User: My target is an SKP1 component dimerisation domain-containing protein from Paramecium: MMINTQDDKQITIPVPILQKFSKTYSQIQENSRNKTILNLKVESVIVNKVIEFLQKLLSSDISVIPKPVPNGKIETYLNETECNFLRSITPIERQFILKFADDLGFEHLSNLMLASFACEFVGCTTQEFLKKCNIINVEYTLELEKDIQKQYDTIIKRN

The starting design is a 65-residue minibinder: MTKEEKKRVFKKAKRYYKQLKEYFPEELPPDAAVSFLSYMSEALKDDIKKLTPEDKEELIKFLKE

Computed backbone of the complex, before any changes:
């Protein structure tokens, strides 16, 4: 399976990676598998990081990620390869990796990204949650700022 | 945004919401979850920005179902 990246690189994903990790690859008819070319809105640096990680993970048992996560220390239930991968990526890269994993059907990788996001927010207040998500530049929208403040006032008064 | 595009965004957001809320040890409120989905997903970030405030309220109701 070949990926045409947003930065105009062509990357072939190794068949062993697709066979072990891709839910959608195993569902593609055999006669179409070698001819599959995907044009994805992802940079080649992201694709290469994922391939490198999954290549190392081929020889390992994947971790079972608990639901719910028991605490914010995700490393306590991951193998060393998975922990090293998480340490090597930024929150922005994690967003792109999650999108790429969803596009390729890399279910374990998607779950790893989701659990990593959830672990960052264990024990957060609603206000800390919203600020950490970097969702609202209140300088752009006076009406949105007013609505958010009203919601916070309601929640705080109950507590 | 067309009706079909909105339907696809709602389905994708609910899929991520269901998966994500299973990982949280505490309840993830649906209104905070819309903000979190924008943070965690680059594709949903753009799609959610296109929603009107009324569509966002509709999405929050849809996530509660």
């Amino acid at each position: 399976m070949m990926i045409n990246t947003q930065d105009d690189k062509q990357i072939t994903i190794p068949v062993p990676i697709l066979q072990k990790f891709s839910k959608t690859y195993s569902q593609i008819q055999e006669n179409s598998r070698n001819k599959t070319i995907l044009n994805l809105k992802v940079e080649s640096v992201i694709v290469n990081k994922v391939i490198e990680f999954l290549q190392k993970l081929l020889s390992s048992d994947i971790s079972v990620i608990p639901k719910p996560v028991p605490n914010g220390k995700i490393e306590t239930y991951l193998n060393e390869t998975e922990c090293n991968f998480l340490r090597s990526i930024t929150p922005i890269e994690r967003q792109f990796i999650l999108k790429f994993a969803d596009d390729l059907g890399f279910e374990h990788l998607s779950n790893l990204m989701l659990a990593s996001f959830a672990c960052e927010f264990v024990g957060c207040t609603t206000q800390e949650f919203l600020k950490k998500c970097n969702i609202i530049n209140v300088e752009y929208t006076l009406e949105l700022e007013k609505d958010i403040q009203k919601q916070y006032d309601t929640i705080i008064k109950r507590n | 945004m067309t009706k079909e595009e909105k339907k696809r965004v709602f389905k994708k957001a609910k899929r991520y919401y269901k998966q994500l809320k299973e990982y949280f040890p505490e309840e993830l409120p649906p209104d905070a979850a819309v903000s979190f989905l924008s943070y965690m997903s680059e594709a949903l970030k753009d799609d959610i920005k296109k929603l009107t405030p009324e569509d966002k309220e509709e999405l929050i109701k849809f996530l509660k179902e």

How does it sit?

Expert: All structures and binding effects here are computational estimates, still needing experimental confirmation. Residues I mention below position 65 are the binder's; the rest are the target's.

On binder helix 1, Arg15 and Tyr16 engage Asp102, Glu22 pairs with Lys67, and Tyr23 lies between a target loop and helix. Phe24, Phe36, Tyr39 and Met40 cover a hydrophobic patch around Phe117 and Phe121. Helix 3 reaches Phe96 and Lys99.

User: Take L20R, E22A, S35A and Y39R. Leu20 grazes Leu114, Glu22 pairs with Lys67, and Ser35 brushes Cys133. Tyr39 rests on Phe117 and Phe121 and hydrogen-bonds to Glu120. Is this mutant a stronger binder than the start?

Expert: No, it is predicted to be weaker, and it has no reliable placement. Losing an aromatic ring and a salt bridge could both hurt. The start remains the baseline.

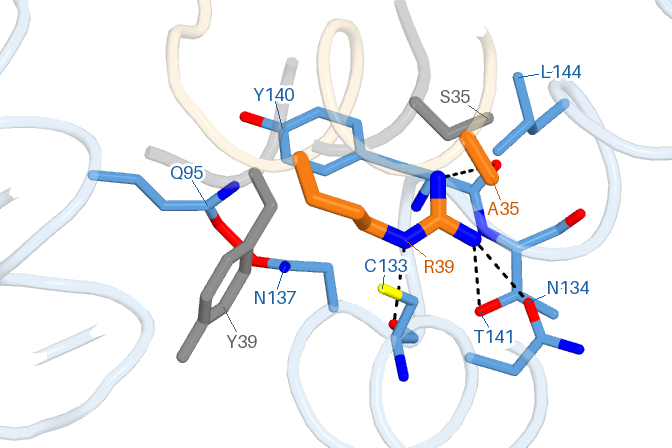
Y39R and S35A near target Gln95, Cys133 and Asn137, with old side chains gray, new ones orange and target residues blue. Dashes in these pictures mark polar contacts in a single prediction; a bond that most other predictions lack is treated as absent in the text.

User: Consider K12R, A32S, Y39E and A43K. Lys12 skims Asp102, Ala32 meets Phe129, Tyr39 covers its aromatic patch, and Ala43 touches Lys99. Better, worse or the same?

Expert: Worse, by prediction, again without a dependable binding mode. Possibly glutamate suits the aromatic patch poorly and Lys43 repels Lys99.

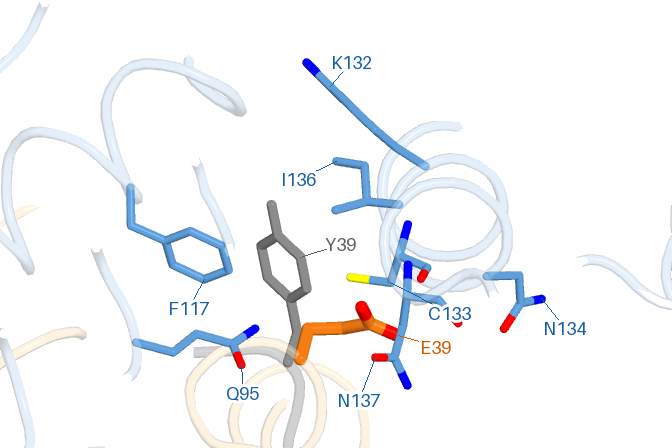
Y39E near target Gln95, Phe117 and Ile136.

User: Do Y23F, D31E, S38M and E42P weaken binding? Tyr23 sits among Ile65, Lys67, Val69, Leu114 and Ala115, hydrogen-bonding to Asn111. Glu42 touches Phe96, while Asp31 and Ser38 have no lasting partners.

Expert: No, they strengthen predicted binding, and this mutant becomes the baseline. Phe23 keeps most of that pocket and the backbone bond to Val69, so the hydroxyl seems dispensable. Pro42 meets Gln95 and Phe96, Glu31 and Met38 only graze the target, and Ala43 leaves Lys99. No edit can be credited alone.

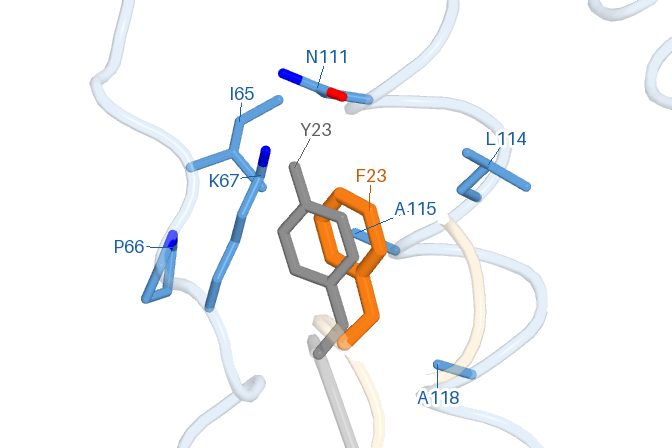
Y23F among target Ile65, Lys67, Asn111 and Leu114.

User: Would P25V, Y39E and D46F be worth keeping? Pro25 touches Pro68 and Val122. Tyr39 contacts Phe117, Glu120, Phe121 and Ile136, and Asp46 is free.

Expert: No, predicted binding declines. The binder shifts, Val25 loses Val122, and Phe46 finds no partner. Glu39 retains only a backbone bond to Gln95, and neighbouring Phe36 loses contacts too, suggesting that the tyrosine ring steadies this region.

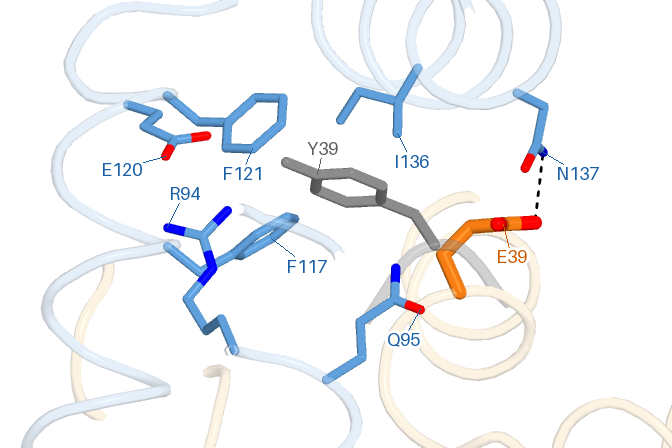
Y39E near target Phe117, Glu120 and Phe121.

User: Categorise A32L with A43E by their effect on affinity. Ala32 touches Phe129 and Leu130; Ala43 now has no steady partner.

Expert: Affinity-enhancing in the model, so both join the baseline. Leu32 also reaches Thr126, and Glu43 forms a salt bridge with Lys99. Fuller hydrophobic packing and complementary charge may each help.

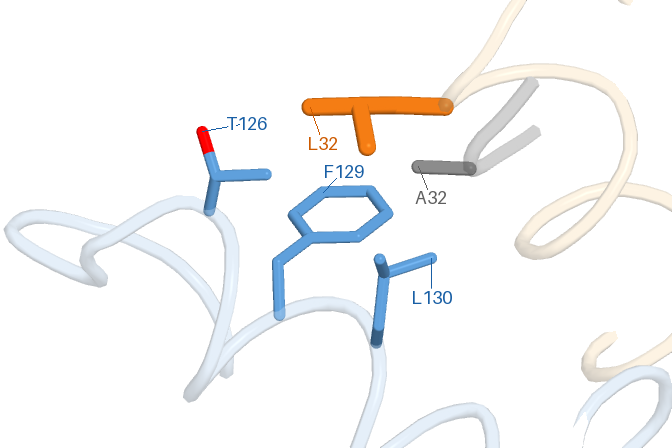
A32L beside target Thr126, Phe129 and Leu130.

User: Now Y16M, L32M and F36W. Tyr16 hydrogen-bonds to Asp102, Leu32 has the contacts just described, and Phe36 lies against Phe117, Phe121, Phe129 and Cys133. Is this mutant stronger than the baseline?

Expert: No, the model has it weaker. Met16 lacks the hydroxyl for Asp102, Met32 loses Leu130, and Trp36 loses Phe121 and Cys133. Despite some gains nearby, shape seems to matter beyond hydrophobic bulk.

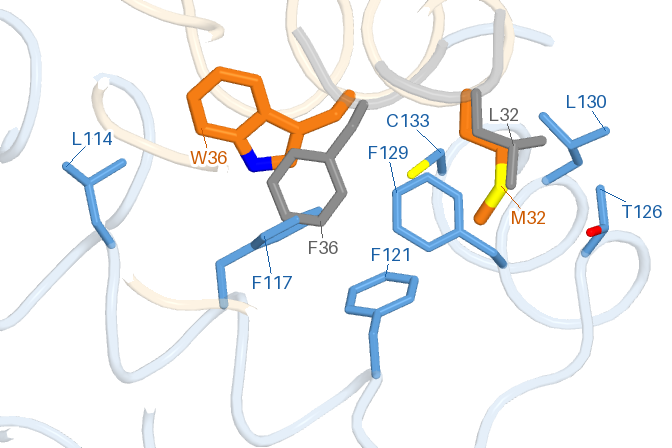
F36W and L32M near target Phe117, Phe121 and Phe129.

User: How do L20E, L32V and E43K compare? Leu20 grazes Leu114, Leu32 spans Thr126, Phe129 and Leu130, and Glu43 pairs with Lys99.

Expert: They are predicted to be worse. The shorter Val32 reaches only Phe129, Lys43 gives up the salt bridge, and Glu20 puts a charge against hydrophobic Leu114. Any of these could contribute.

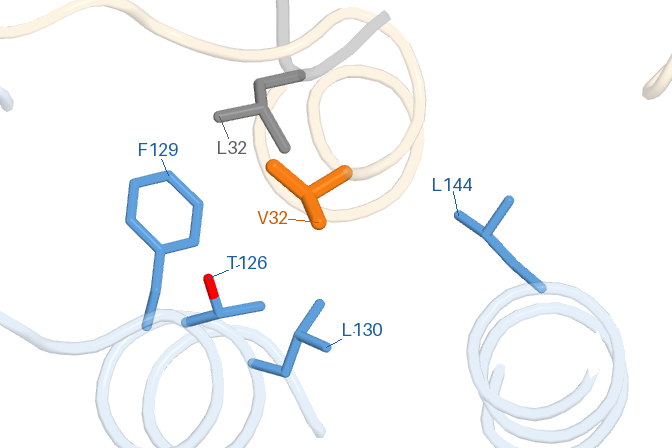
L32V near target Thr126, Phe129 and Leu130.

User: Do Q19K, S35I and M40I weaken binding? Gln19 skims Leu114, Ser35 touches Cys133, and Met40 meets Leu114 and Phe117.

Expert: No, computed binding strengthens, giving a new baseline. Lys19 lies along Leu114, Ile35 adds Leu130, and Ile40 sits against Leu98 and Phe117. The isoleucines, and lysine's hydrocarbon stem, probably suit these nonpolar surfaces.

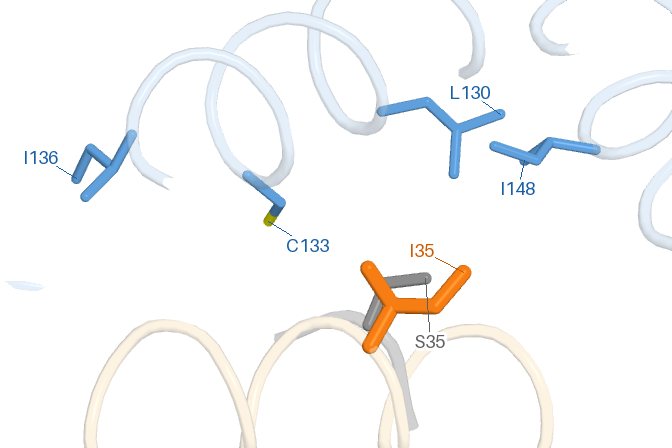
S35I beside target Leu130 and Cys133.

User: Are K19Q and F36Y worth adopting? Lys19 rests on Leu114, and Phe36 on Phe117, Phe121 and Phe129.

Expert: No, modelled binding declines. Tyr36 keeps those neighbours and adds hydrogen bonds to the backbone of Phe117 and Ala118, while Gln19 only skims Leu114. That looser contact may be the cost.

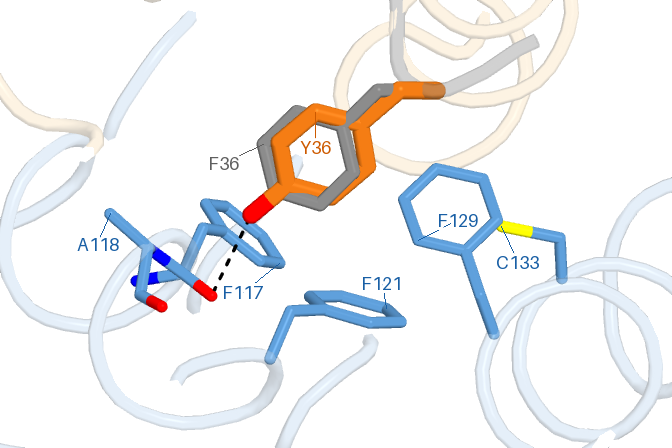
F36Y among target Phe117, Ala118, Phe121 and Phe129.

User: How would you categorise P25E, P29Y, E31R and K45E? Pro25 touches Val122; the others have no steady partners.

Expert: Affinity-neutral by prediction, so the baseline stays. Glu25 moves to Pro68, Tyr29 reaches Tyr152, and Arg31 pairs with Asp147. However, Phe24 loses Phe121 and Phe129, so peripheral gains may be offset by central losses.

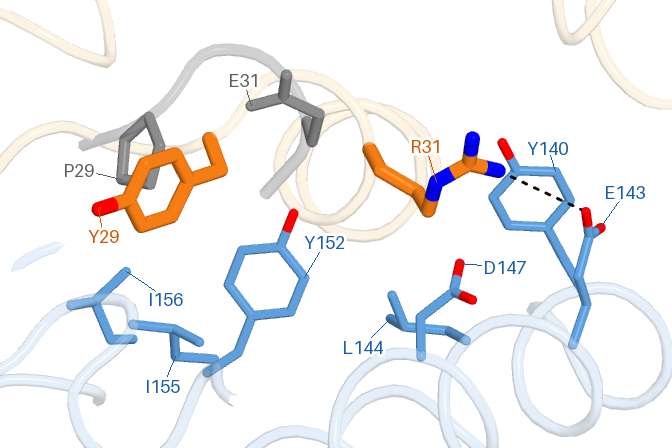
E31R and P29Y near target Leu144, Asp147 and Tyr152.

User: Take R15M, F23M and I40F. Arg15 pairs with Asp102, Phe23 fills its pocket by Ile65 and Leu114, and Ile40 meets Leu98 and Phe117. Is this a stronger binder?

Expert: No, it is predicted to be far weaker. Met15 cannot form the salt bridge, though Lys19 takes over, and Met23 loses Ile65. Phe40 adds Leu114, but the binder shifts and Tyr39 loses Phe121 and its bond to Glu120. The bulkier ring may be displacing helix 2.

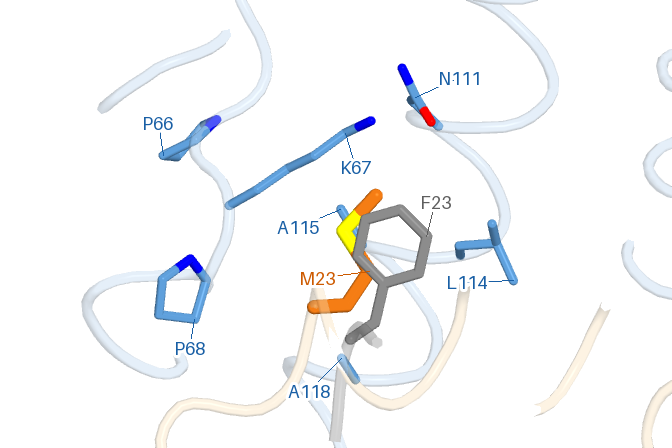
F23M near target Lys67, Asn111, Leu114 and Ala115.

User: Are I40V and E43K better, worse or the same? Ile40 touches Leu98 and Phe117, and Glu43 pairs with Lys99.

Expert: Worse, in the model. Val40 loses Leu98 and the salt bridge disappears. The binder shifts, gaining contacts around Tyr152 and Ile156 that apparently do not compensate.

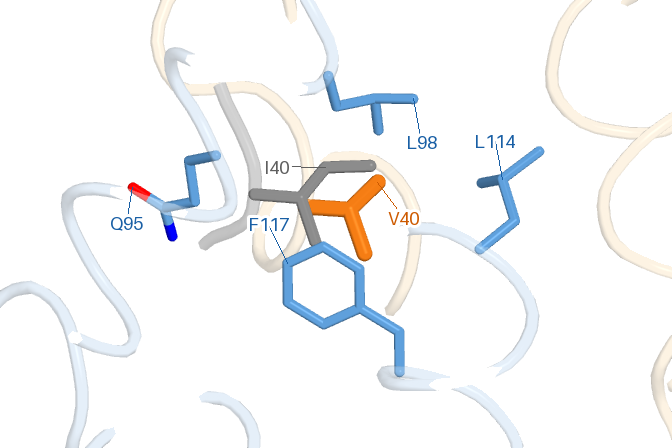
I40V near target Leu98, Leu114 and Phe117.

User: Does D46E weaken binding? Asp46 has no lasting target contact.

Expert: No, predicted binding looks essentially unaffected. Glu46 has the same charge and is equally unengaged, so Asp46 stays.

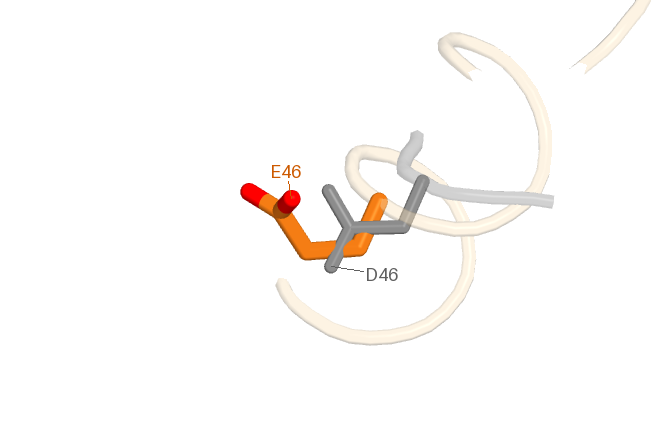
D46E, with no target residue close enough to draw.

User: Would you keep K19H, E22P, I35T and I40S? Lys19 rests on Leu114, Glu22 pairs with Lys67, Ile35 meets Leu130 and Cys133, and Ile40 meets Leu98 and Phe117.

Expert: No, predicted binding declines sharply. His19 only grazes Leu114, and Pro22 loses the salt bridge and may distort helix 1. Thr35 keeps its neighbours while Ser40 loses Leu98; both put hydroxyls on hydrophobic surfaces, probably a poor match.

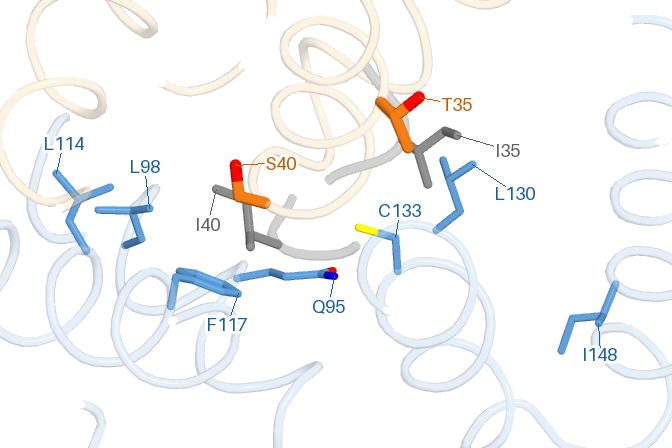
I35T and I40S near target Leu98, Phe117, Leu130 and Cys133.

User: Categorise I35P with F36Y. Ile35 touches Leu130 and Cys133, and Phe36 sits among three target phenylalanines.

Expert: Affinity-reducing, as computed. Pro35 keeps its partners and Tyr36 again bonds to the target backbone, so contacts do not explain it. Proline lacks a backbone amide hydrogen and may destabilise helix 2.

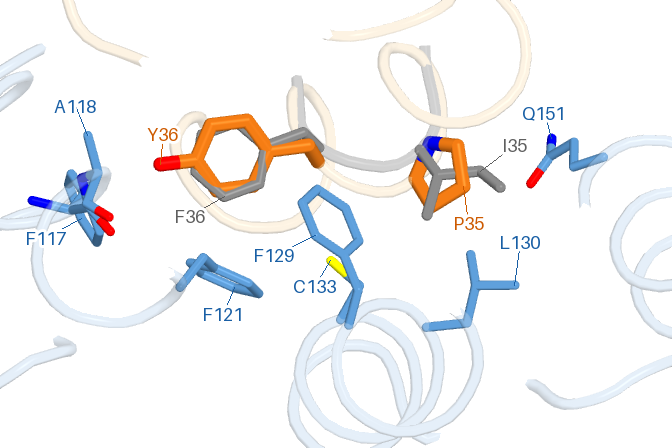
F36Y and I35P near target Phe117, Ala118, Leu130 and Cys133.

User: Leu20 only brushes Leu114. Is the L20A mutant stronger than the baseline?

Expert: Yes, it is predicted to be stronger and becomes the baseline. Ala20 still just brushes Leu114, but Pro25 gains Pro68 and Tyr39 rests against Glu120, while Phe24 loses Phe129. A smaller side chain may let its neighbours settle, though the contacts leave that uncertain.

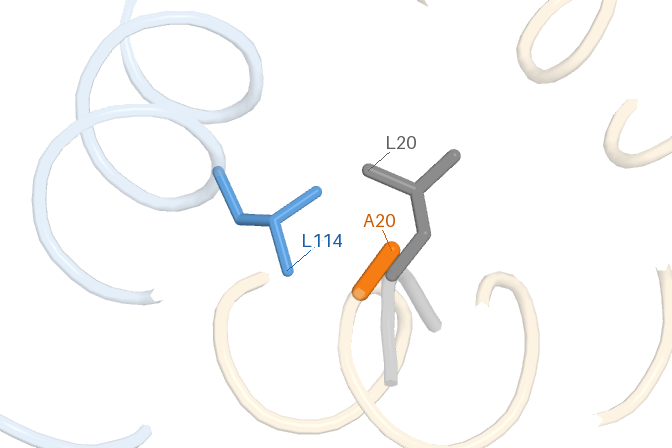
L20A beside target Leu114.

User: How do F23K, F24H, Y39E and P42Y compare? Phe23 fills its pocket, Phe24 meets Ala118 and Phe121, Tyr39 spans Phe117 to Ile136, and Pro42 touches Gln95 and Phe96.

Expert: Far worse by prediction, with no trustworthy placement. Swapping three central aromatic residues for charged or more polar ones probably removes much of the hydrophobic interface.

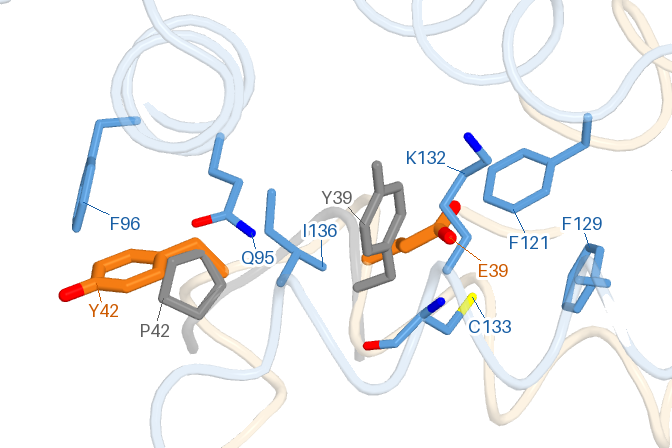
Y39E and P42Y near target Gln95, Phe96 and Phe121, with the mutant overlaid on the baseline's pose.

User: Does F36Y alone weaken binding? Phe36 still touches Phe117, Phe121 and Phe129.

Expert: No, modelled binding is about the same, and Phe36 stays. Tyr36 bonds to the Ala118 backbone but loses its packing with Phe117. This points to K19Q and I35P in the earlier declines, although the baseline has since changed.

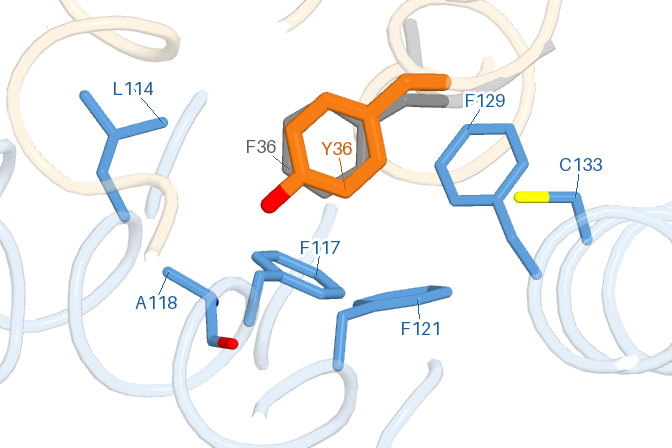
F36Y among target Phe117, Ala118, Phe121 and Phe129.

User: Is K56I worth keeping? Lys56, on helix 4, has no steady partner.

Expert: Not especially; predicted binding barely changes. Ile56 only grazes Ile155, probably too lightly to matter, so the baseline stands.

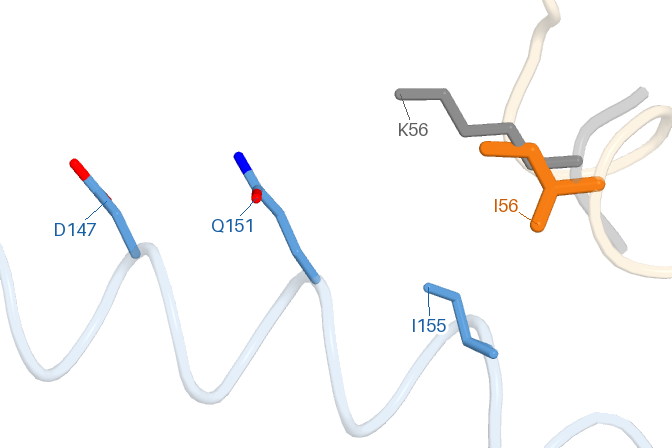
K56I near target Asp147, Gln151 and Ile155.

User: Which design is best overall, and what does this target want?

Expert: The best carries Q19K, L20A, Y23F, D31E, A32L, S35I, S38M, M40I, E42P and A43E: MTKEEKKRVFKKAKRYYKKAKEFFPEELPPELAVIFLMYISPELKDDIKKLTPEDKEELIKFLKE

It is predicted to bind far better than the start, with a confidently modelled interface.

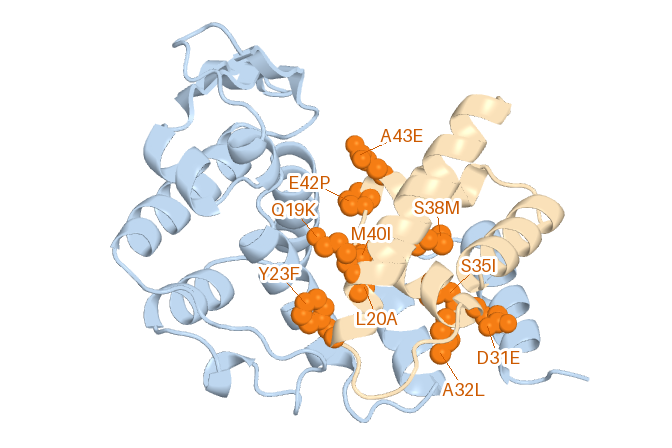
The final complex, with the target pale blue, the binder pale orange and side chains changed from the start as orange spheres.

The predictions favor an aromatic centre: Phe23 between the target's loop and Leu114, with Phe24, Phe36 and Tyr39 over the patch around Phe117 and Phe121. Around it they favor well-fitted aliphatic residues: Leu32 at Phe129, Ile35 at Leu130 and Cys133, and Ile40 at Leu98. Leu114 is best met by Lys19, with a small alanine at position 20.

At the rim, they favor Arg15 and Tyr16 for Asp102, Glu22 for Lys67, and Glu43 for Lys99. The edits tried at positions 46 and 56 add little.

They disfavor charge at 20, 23 or 39, lysine at 43, proline at 22 or 35, and shrinking 32 or 40. Most of these preferences come from combined edits, so each is an inference; only L20A shows a predicted gain on its own.